The starting design is a nanobody directed at dethiobiotin synthetase from an unclassified Picosynechococcus. All structures and binding outcomes described here come from computation, not measurement.

Target sequence: MDYKTAYQYLSSQSSLSDRRSFLALLEQRQAPIPGQVTNILLTLKAIYQHVEGLDSIDRGLAQMLFRLAYDSRQYYEAGKREGANWPPLLNEDLSRIAQGVNNILSNQWLDA

Starting nanobody, numbered sequentially along the chain: QVQLVESGGGLVQPGGSLRLSCAASGSTSNIHLMGWYRQAPGEQRESVASMNRRGRAYYADSVKGRFTISRDNAKNTVALQMNSLKPEDTAVYYCHALDYDYGTLDEYWGQGTQVTVSS

This is the structural model for those sequences.
């Protein structure tokens, strides 16, 4: 996966204006579409492989990573308090996404 | 601006070897990553191998142990030694570079070189 494709995919899945994006679905208390989590995880690894060894990243990428790791968890926890019908594995999937974000920002790839 | 020129493609029998080479020219002082992608007819372009400026290499699982990437930072060249070639390695191979400039990454692509593995 080239860098432009990976960047555009993270942008699309972290956008609240796209109501079928990963983040927008969680904000609406809806389960992710099949394959979204897997594709996000693969894309995070591709981003890591492209930016490993740099001492900075652009603000747009930083914002997308923050939304995927932090805002997604906030929507999940709020939905859990509201009684949303979350998929059983979503909690662990969010932890894997957060680990991928931390791996990129720490410049070190560790499996969750 | 970066321009990439590939060489070394061709026709080879199964089990054979080829060496691809790519030279970058232009504003090359900030090239972070150099590598190779390939595209077979009717398929999406896929990553084959890459190497960053610090020498860290990444390989696709399908080529690991058979292909070796090397890079000369002083000359801004990248090479791909392809051993034990299989018919499924038949594709157009593209040189790829990722330039880093003040927090912005720009991608550059070569024109491609054909590799054909056939009896």
């Amino acid at each position: 996966m080239d860098y432009k494709t990976a960047y555009q995919y993270l942008s699309s899945q972290s956008s609240l204006s796209d109501r079928r994006s990963f983040l927008a679905l969680l904000e609406q208390r809806q389960a992710p579409i099949p394959g979204q989590v897997t594709n996000i995880l693969l894309t995070l690894k591709a981003i890591y492989q492209h930016v490993e060894g740099l001492d900075s990243i652009d603000r747009g990428l930083a914002q997308m990573l923050f939304r995927l790791a932090y805002d997604s968890r906030q929507y999940y926890e709020a939905g859990k308090r509201e009684g949303a019908n979350w998929p059983p594995l979503l909690n662990e999937d969010l932890s894997r996404i957060a680990q991928g974000v931390n791996n990129i920002l720490s410049n070190q790839w560790l499996d969750a | 601006q970066v321009q990439l020129v590939e060489s070394g493609g061709g026709l080879v029998q199964p089990g054979g070897s080829l060496r691809l080479s790519c030279a970058a020219s232009g504003s090359t002082s900030n090239i972070h990553l150099m590598g190779w992608y390939r595209q077979a007819p009717g398929e999406q372009r896929e990553s084959v191998a890459s190497m960053n400026r610090r020498g860290r290499a990444y390989y696709a699982d399908s080529v690991k142990g058979r292909f070796t990437i090397s890079r000369d930072n002083a000359k801004n060249t990248v090479a791909l030694q392809m051993n034990s070639l299989k018919p499924e390695d038949t594709a157009v191979y593209y040189c790829h570079a990722l330039d880093y400039d003040y927090g912005t990454l720009d991608e550059y692509w070569g024109q491609g070189t054909q590799v054909t593995v056939s009896s």

The nanobody sits across the target's N-terminus and its segment from Gln49 to Ser56. From CDR1, His32 hydrogen-bonds to the backbone of target His50 and Glu52, while CDR2 reaches target Gln49, Glu52 and Gly53. CDR3 covers target Tyr3 and Leu54, and framework residues Tyr37 and Trp109 rest against target Asp2. This design is the current lead until another surpasses it.

The first design combines Asn52Pro, Tyr100Val and Leu105Gly, and predicted affinity decreases sharply. No reliable binding pose emerges. In the lead, Tyr100 lies against target Leu54 and hydrogen-bonds to Ser56, while Leu105 covers target Tyr3 and Leu54. Smaller side chains may leave this patch bare, and proline may distort CDR2, but the effects cannot be separated.

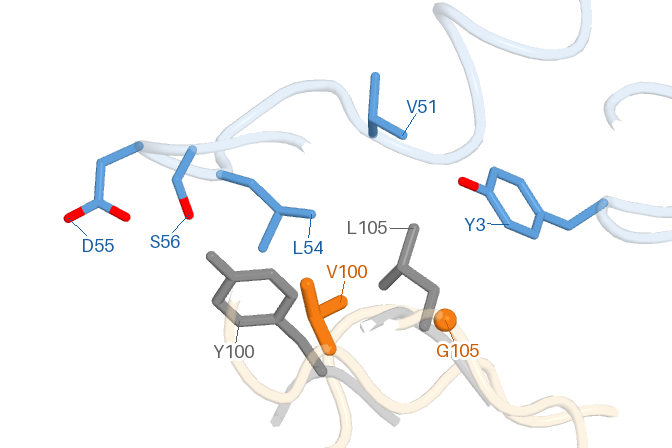
Tyr100Val and Leu105Gly overlaid on the earlier pose near target Tyr3, Leu54 and Ser56, with old side chains gray, new ones orange and target residues blue. Only one of the repeated predictions is pictured each time, with dashes for its possible hydrogen bonds; some don't hold up in repeat predictions, and the text doesn't count them.

Leu98Ile, Gly103Ala and Leu105Asn together are predicted to be severely damaging. The model cannot place this nanobody with confidence. Both CDR3 leucines originally touch target Tyr3, and Gly103 grazes target Ile57 and Asp58. Polar asparagine may suit Leu105's hydrophobic surroundings poorly, though any of the three could be responsible.

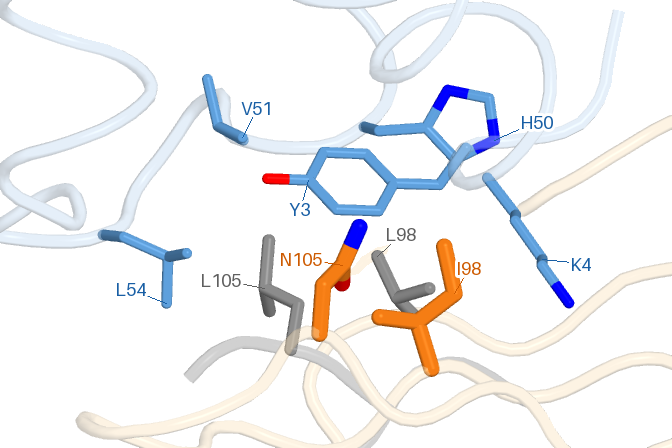
Leu105Asn and Leu98Ile overlaid on the earlier pose near target Tyr3, His50 and Leu54.

With Leu33Val, Gly103Arg and Glu107Asp, the modelled interface deteriorates greatly. The pose is again uncertain. In the lead, Leu33 rests on target His50, and Glu107 hydrogen-bonds to the backbone of target Tyr3 and Lys4. Shorter side chains might fall short of these partners, and arginine might crowd the CDR3 loop.

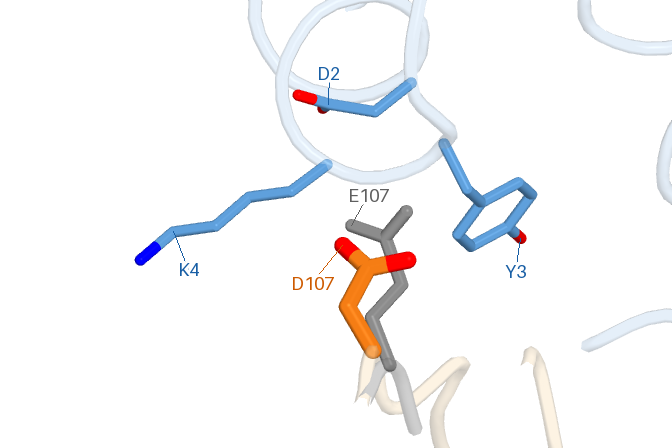
Glu107Asp overlaid on the earlier pose beside target Asp2, Tyr3 and Lys4.

A design carrying Leu33Gln, Arg54Leu and Leu105Tyr shows a steep decrease in predicted affinity. It yields no dependable pose. Leucine cannot reproduce Arg54's side-chain hydrogen bond to the backbone of target Gly53, and tyrosine may be too large for Leu105's place between target Tyr3 and Leu54. Neither explanation is tested alone.

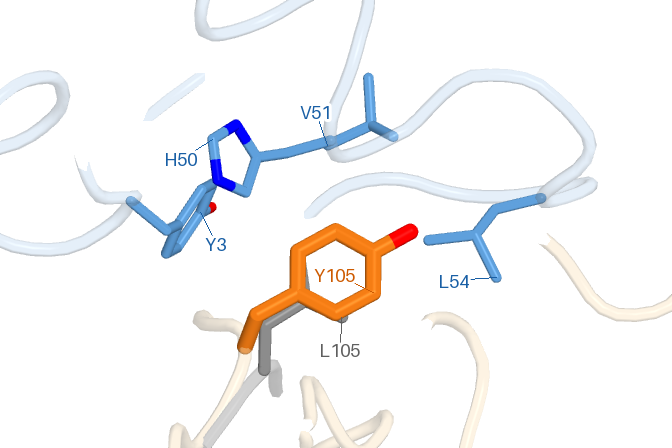
Leu105Tyr overlaid on the earlier pose among target Tyr3, His50, Val51 and Leu54.

Tyr100Glu, Tyr102Arg and Thr104Ile, all in CDR3, increase predicted affinity, and this design becomes the current lead. Glu100 still lies against target Leu54 but lacks the tyrosine's hydrogen bond to Ser56. Positions 102 and 104 previously had no steady contact; now Arg102 brushes target Ser56 and Ile104 packs against Asp58. The nanobody also gains a salt bridge from Arg54 to target Asp55 and a backbone hydrogen bond between Gly103 and target Ser56. The broader contact probably helps, but the credit belongs to the set.

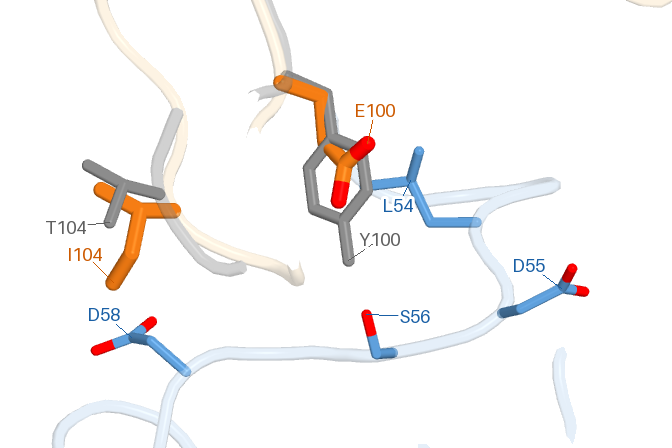
Tyr100Glu and Thr104Ile beside target Leu54, Asp55, Ser56 and Asp58.

The CDR2 replacement Tyr58Phe is predicted to be advantageous and is carried forward. Tyrosine touched target Gln49 and hydrogen-bonded to Glu52. Phenylalanine gives up that bond and packs against target Tyr48, Gln49 and Glu52, while nanobody Arg56 loses its packing on Glu52. Wider ring contact appears to be worth more here than the hydroxyl.

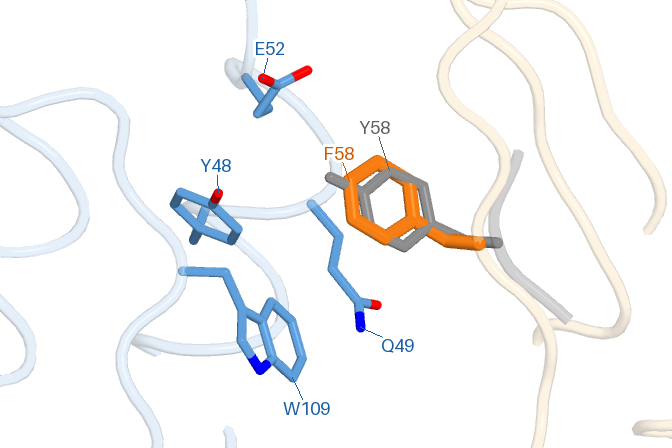
Tyr58Phe with the target's Tyr48, Gln49, Glu52 and Trp109.

Leu98Tyr makes the modelled interface deteriorate markedly. Tyrosine keeps leucine's contacts with target Tyr3 and His50 and adds a hydrogen bond to the Tyr3 backbone. Nanobody His32 and Leu105 gain some packing, but His32 loses its bond to the backbone of target His50, and Tyr37 loses its hold on target Met1. The bulkier ring seems to disturb its neighbours, so an added hydrogen bond need not be a net gain.

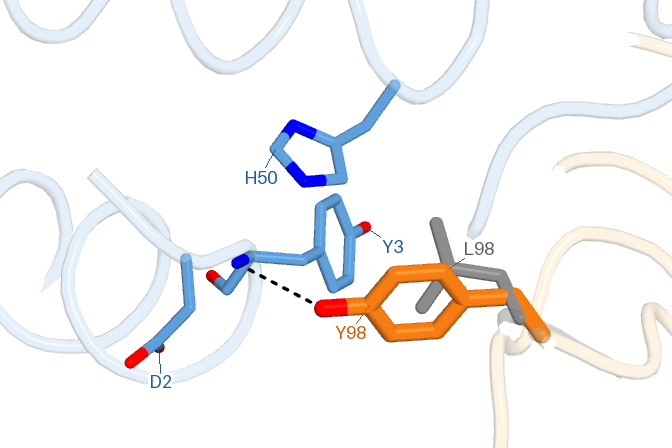
Leu98Tyr beside target Asp2, Tyr3 and His50.

Predicted affinity decreases drastically with Glu107Leu. No convincing pose remains. Leucine removes a negative charge close to target Asp2, which might seem helpful, but its side chain cannot accept hydrogen bonds from the backbone of target Tyr3 and Lys4. Those bonds probably outweigh the repulsion.

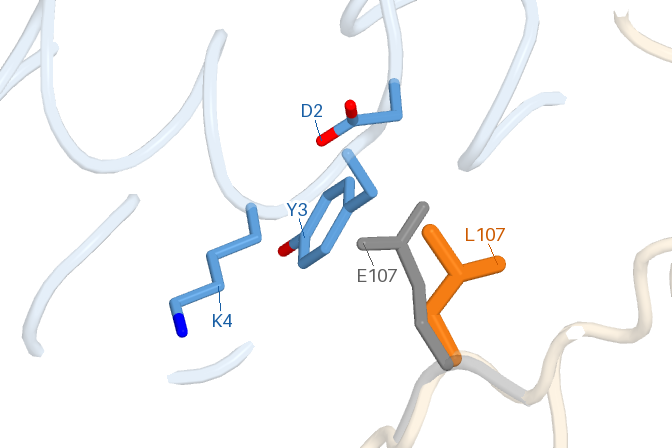
Glu107Leu overlaid on the earlier pose beside target Asp2, Tyr3 and Lys4.

The combination of Leu33Ile, Glu100Gln and Glu107Asp is predicted to be highly damaging. Ile33 and Gln100 preserve the contacts with target His50 and Leu54, respectively. Asp107 still bonds to the backbone of target Lys4, but loses the bond to Tyr3 and the packing on Asp2 and Tyr3, while staying near Asp2's like charge. The shorter acid is the likeliest cause, although it is not isolated.

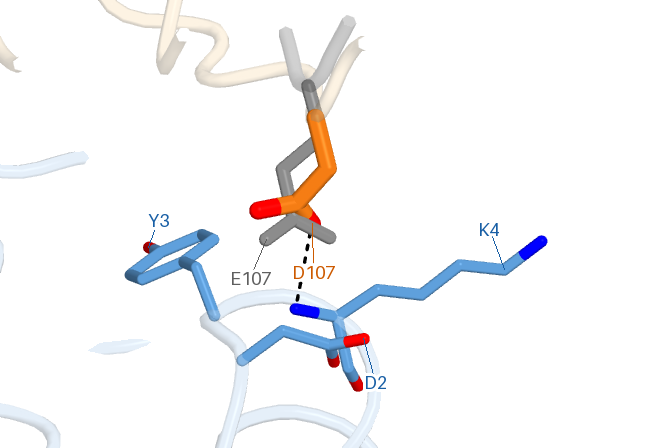
Glu107Asp beside target Asp2, Tyr3 and Lys4.

With Glu107Met alone, the modelled interface deteriorates severely. The nanobody has no well-defined pose. Methionine offers glutamate's reach without its carboxylate, whereas aspartate offers the carboxylate without the reach. Bonding to the backbone of both target Tyr3 and Lys4 appears to require the two features together.

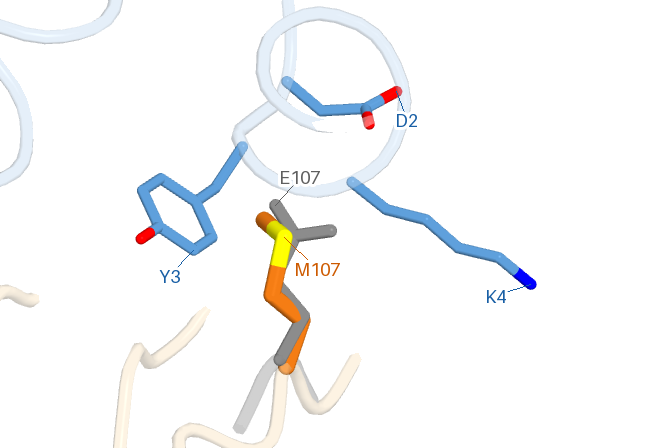
Glu107Met overlaid on the earlier pose beside target Asp2, Tyr3 and Lys4.

Leu98Ala increases predicted affinity, giving a new current lead. Alanine makes no steady contact where leucine touched target Tyr3 and His50, but nanobody Leu105 gains contact with His50 and leaves target Leu54. Together with the tyrosine result, this suggests that position 98 is crowded and that a small residue lets its neighbours settle better.

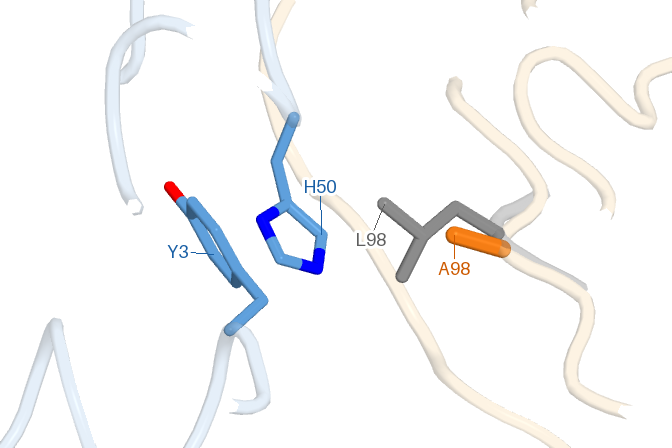
Leu98Ala beside target Tyr3 and His50.

Leu33Gly is predicted to be tolerated, with no clear gain, so the current lead stands. The CDR1 leucine's contact with target His50 disappears, as does the hydrogen bond from nanobody Tyr37 to the backbone of target Met1. Neither seems essential in this setting.

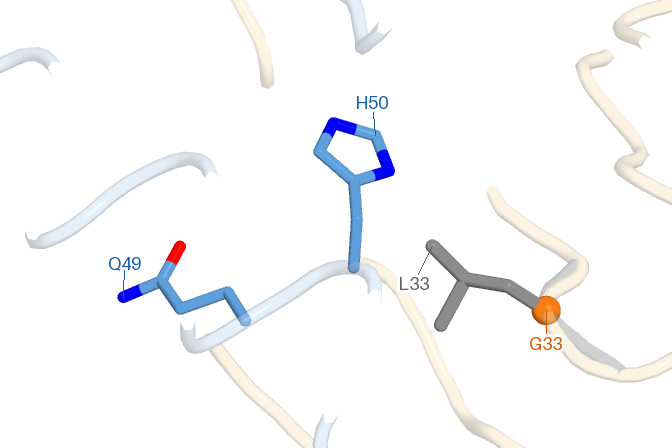
Leu33Gly near target Gln49 and His50.

Gly103Thr brings a large decrease in predicted affinity. Glycine lightly touches target Tyr3, Ser56, Ile57 and Asp58. Threonine packs against Ile57, but nanobody Ile104 loses its contact with Asp58. The loop may need glycine's small size or backbone freedom, which would also fit the poor showing of the combinations containing Ala103 or Arg103.

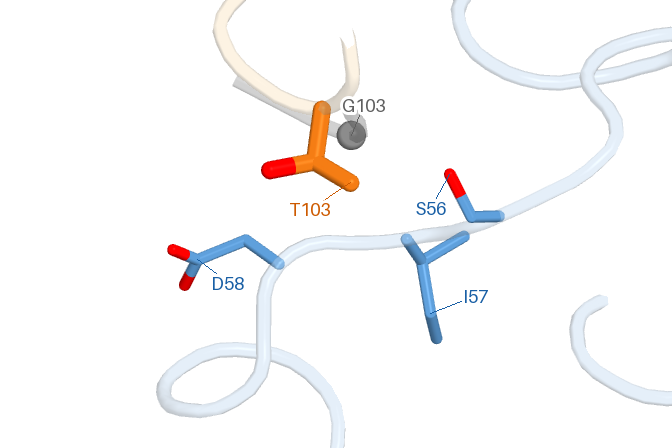
Gly103Thr beside target Ser56, Ile57 and Asp58.

Asp106Glu leaves the modelled interface about as good as before and is not retained. Neither acid steadily touches the target, so the added length, which seems so important at neighbouring position 107, has little to act on.

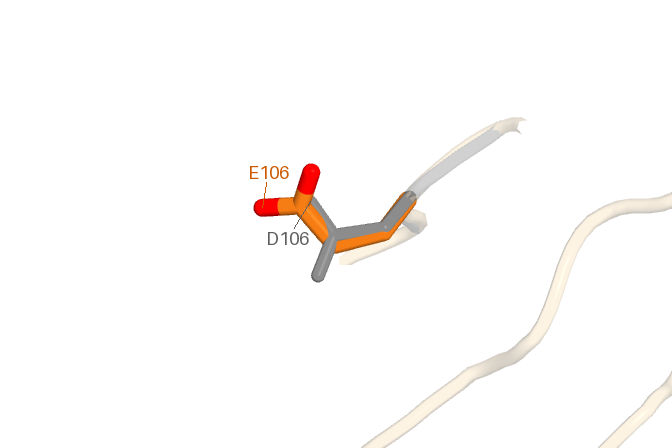
Asp106Glu, with no target residue close enough to be drawn.

Predicted affinity is essentially unchanged by Asp101Tyr, and the current lead stays. Exchanging an acid for an aromatic ring is a substantial chemical change, but neither makes steady target contact from this CDR3 position.

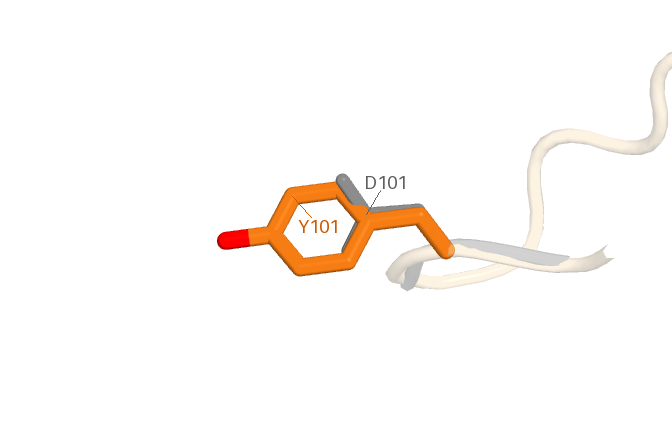
Asp101Tyr, with no target residue near enough to appear.

Arg53Lys is predicted to be tolerated without benefit and is not carried forward. This CDR2 position keeps its positive charge and has no lasting contact with the target in either form.

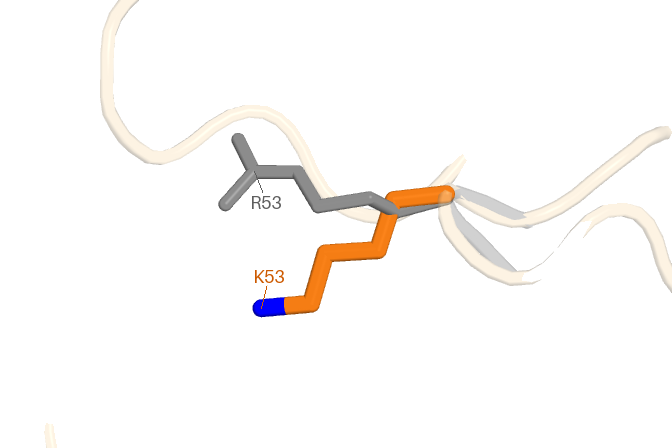
Arg53Lys, with no target residue within drawing range.

The best design overall carries Tyr58Phe, Leu98Ala, Tyr100Glu, Tyr102Arg and Thr104Ile. Its predicted affinity is far higher than that of the starting design, and its interface is modelled with confidence.

Best sequence: QVQLVESGGGLVQPGGSLRLSCAASGSTSNIHLMGWYRQAPGEQRESVASMNRRGRAFYADSVKGRFTISRDNAKNTVALQMNSLKPEDTAVYYCHAADEDRGILDEYWGQGTQVTVSS

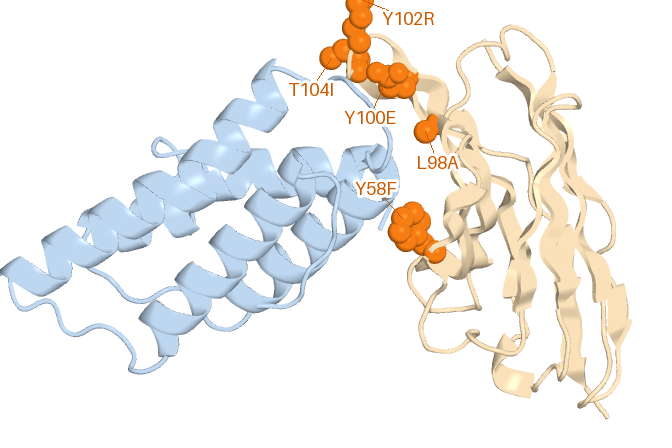
The whole final complex, with the target pale blue, the nanobody pale orange and side chains that differ from the start as orange spheres.

Against this target, the predictions favor a nanobody anchored by Glu107, whose long acidic side chain reaches the backbone of target Tyr3 and Lys4, with Tyr37 and Trp109 resting on target Asp2. His32, Asn52 and Arg56 supply polar contacts around target His50 and Glu52, although none is tested alone. The predictions also favor phenylalanine at 58 against target Tyr48, Gln49 and Glu52, and a small residue at 98 alongside Leu105, which covers target Tyr3, His50 and Val51. Glu100, Arg102 and Ile104 are favored as a group, with glycine kept at 103. Positions 33, 53, 101 and 106 each accept the single replacement tried. The changes to avoid are bulk at 98, a side chain at 103, and a shorter or nonpolar residue at 107; replacing Leu105 also looks risky, though that evidence comes only from combinations.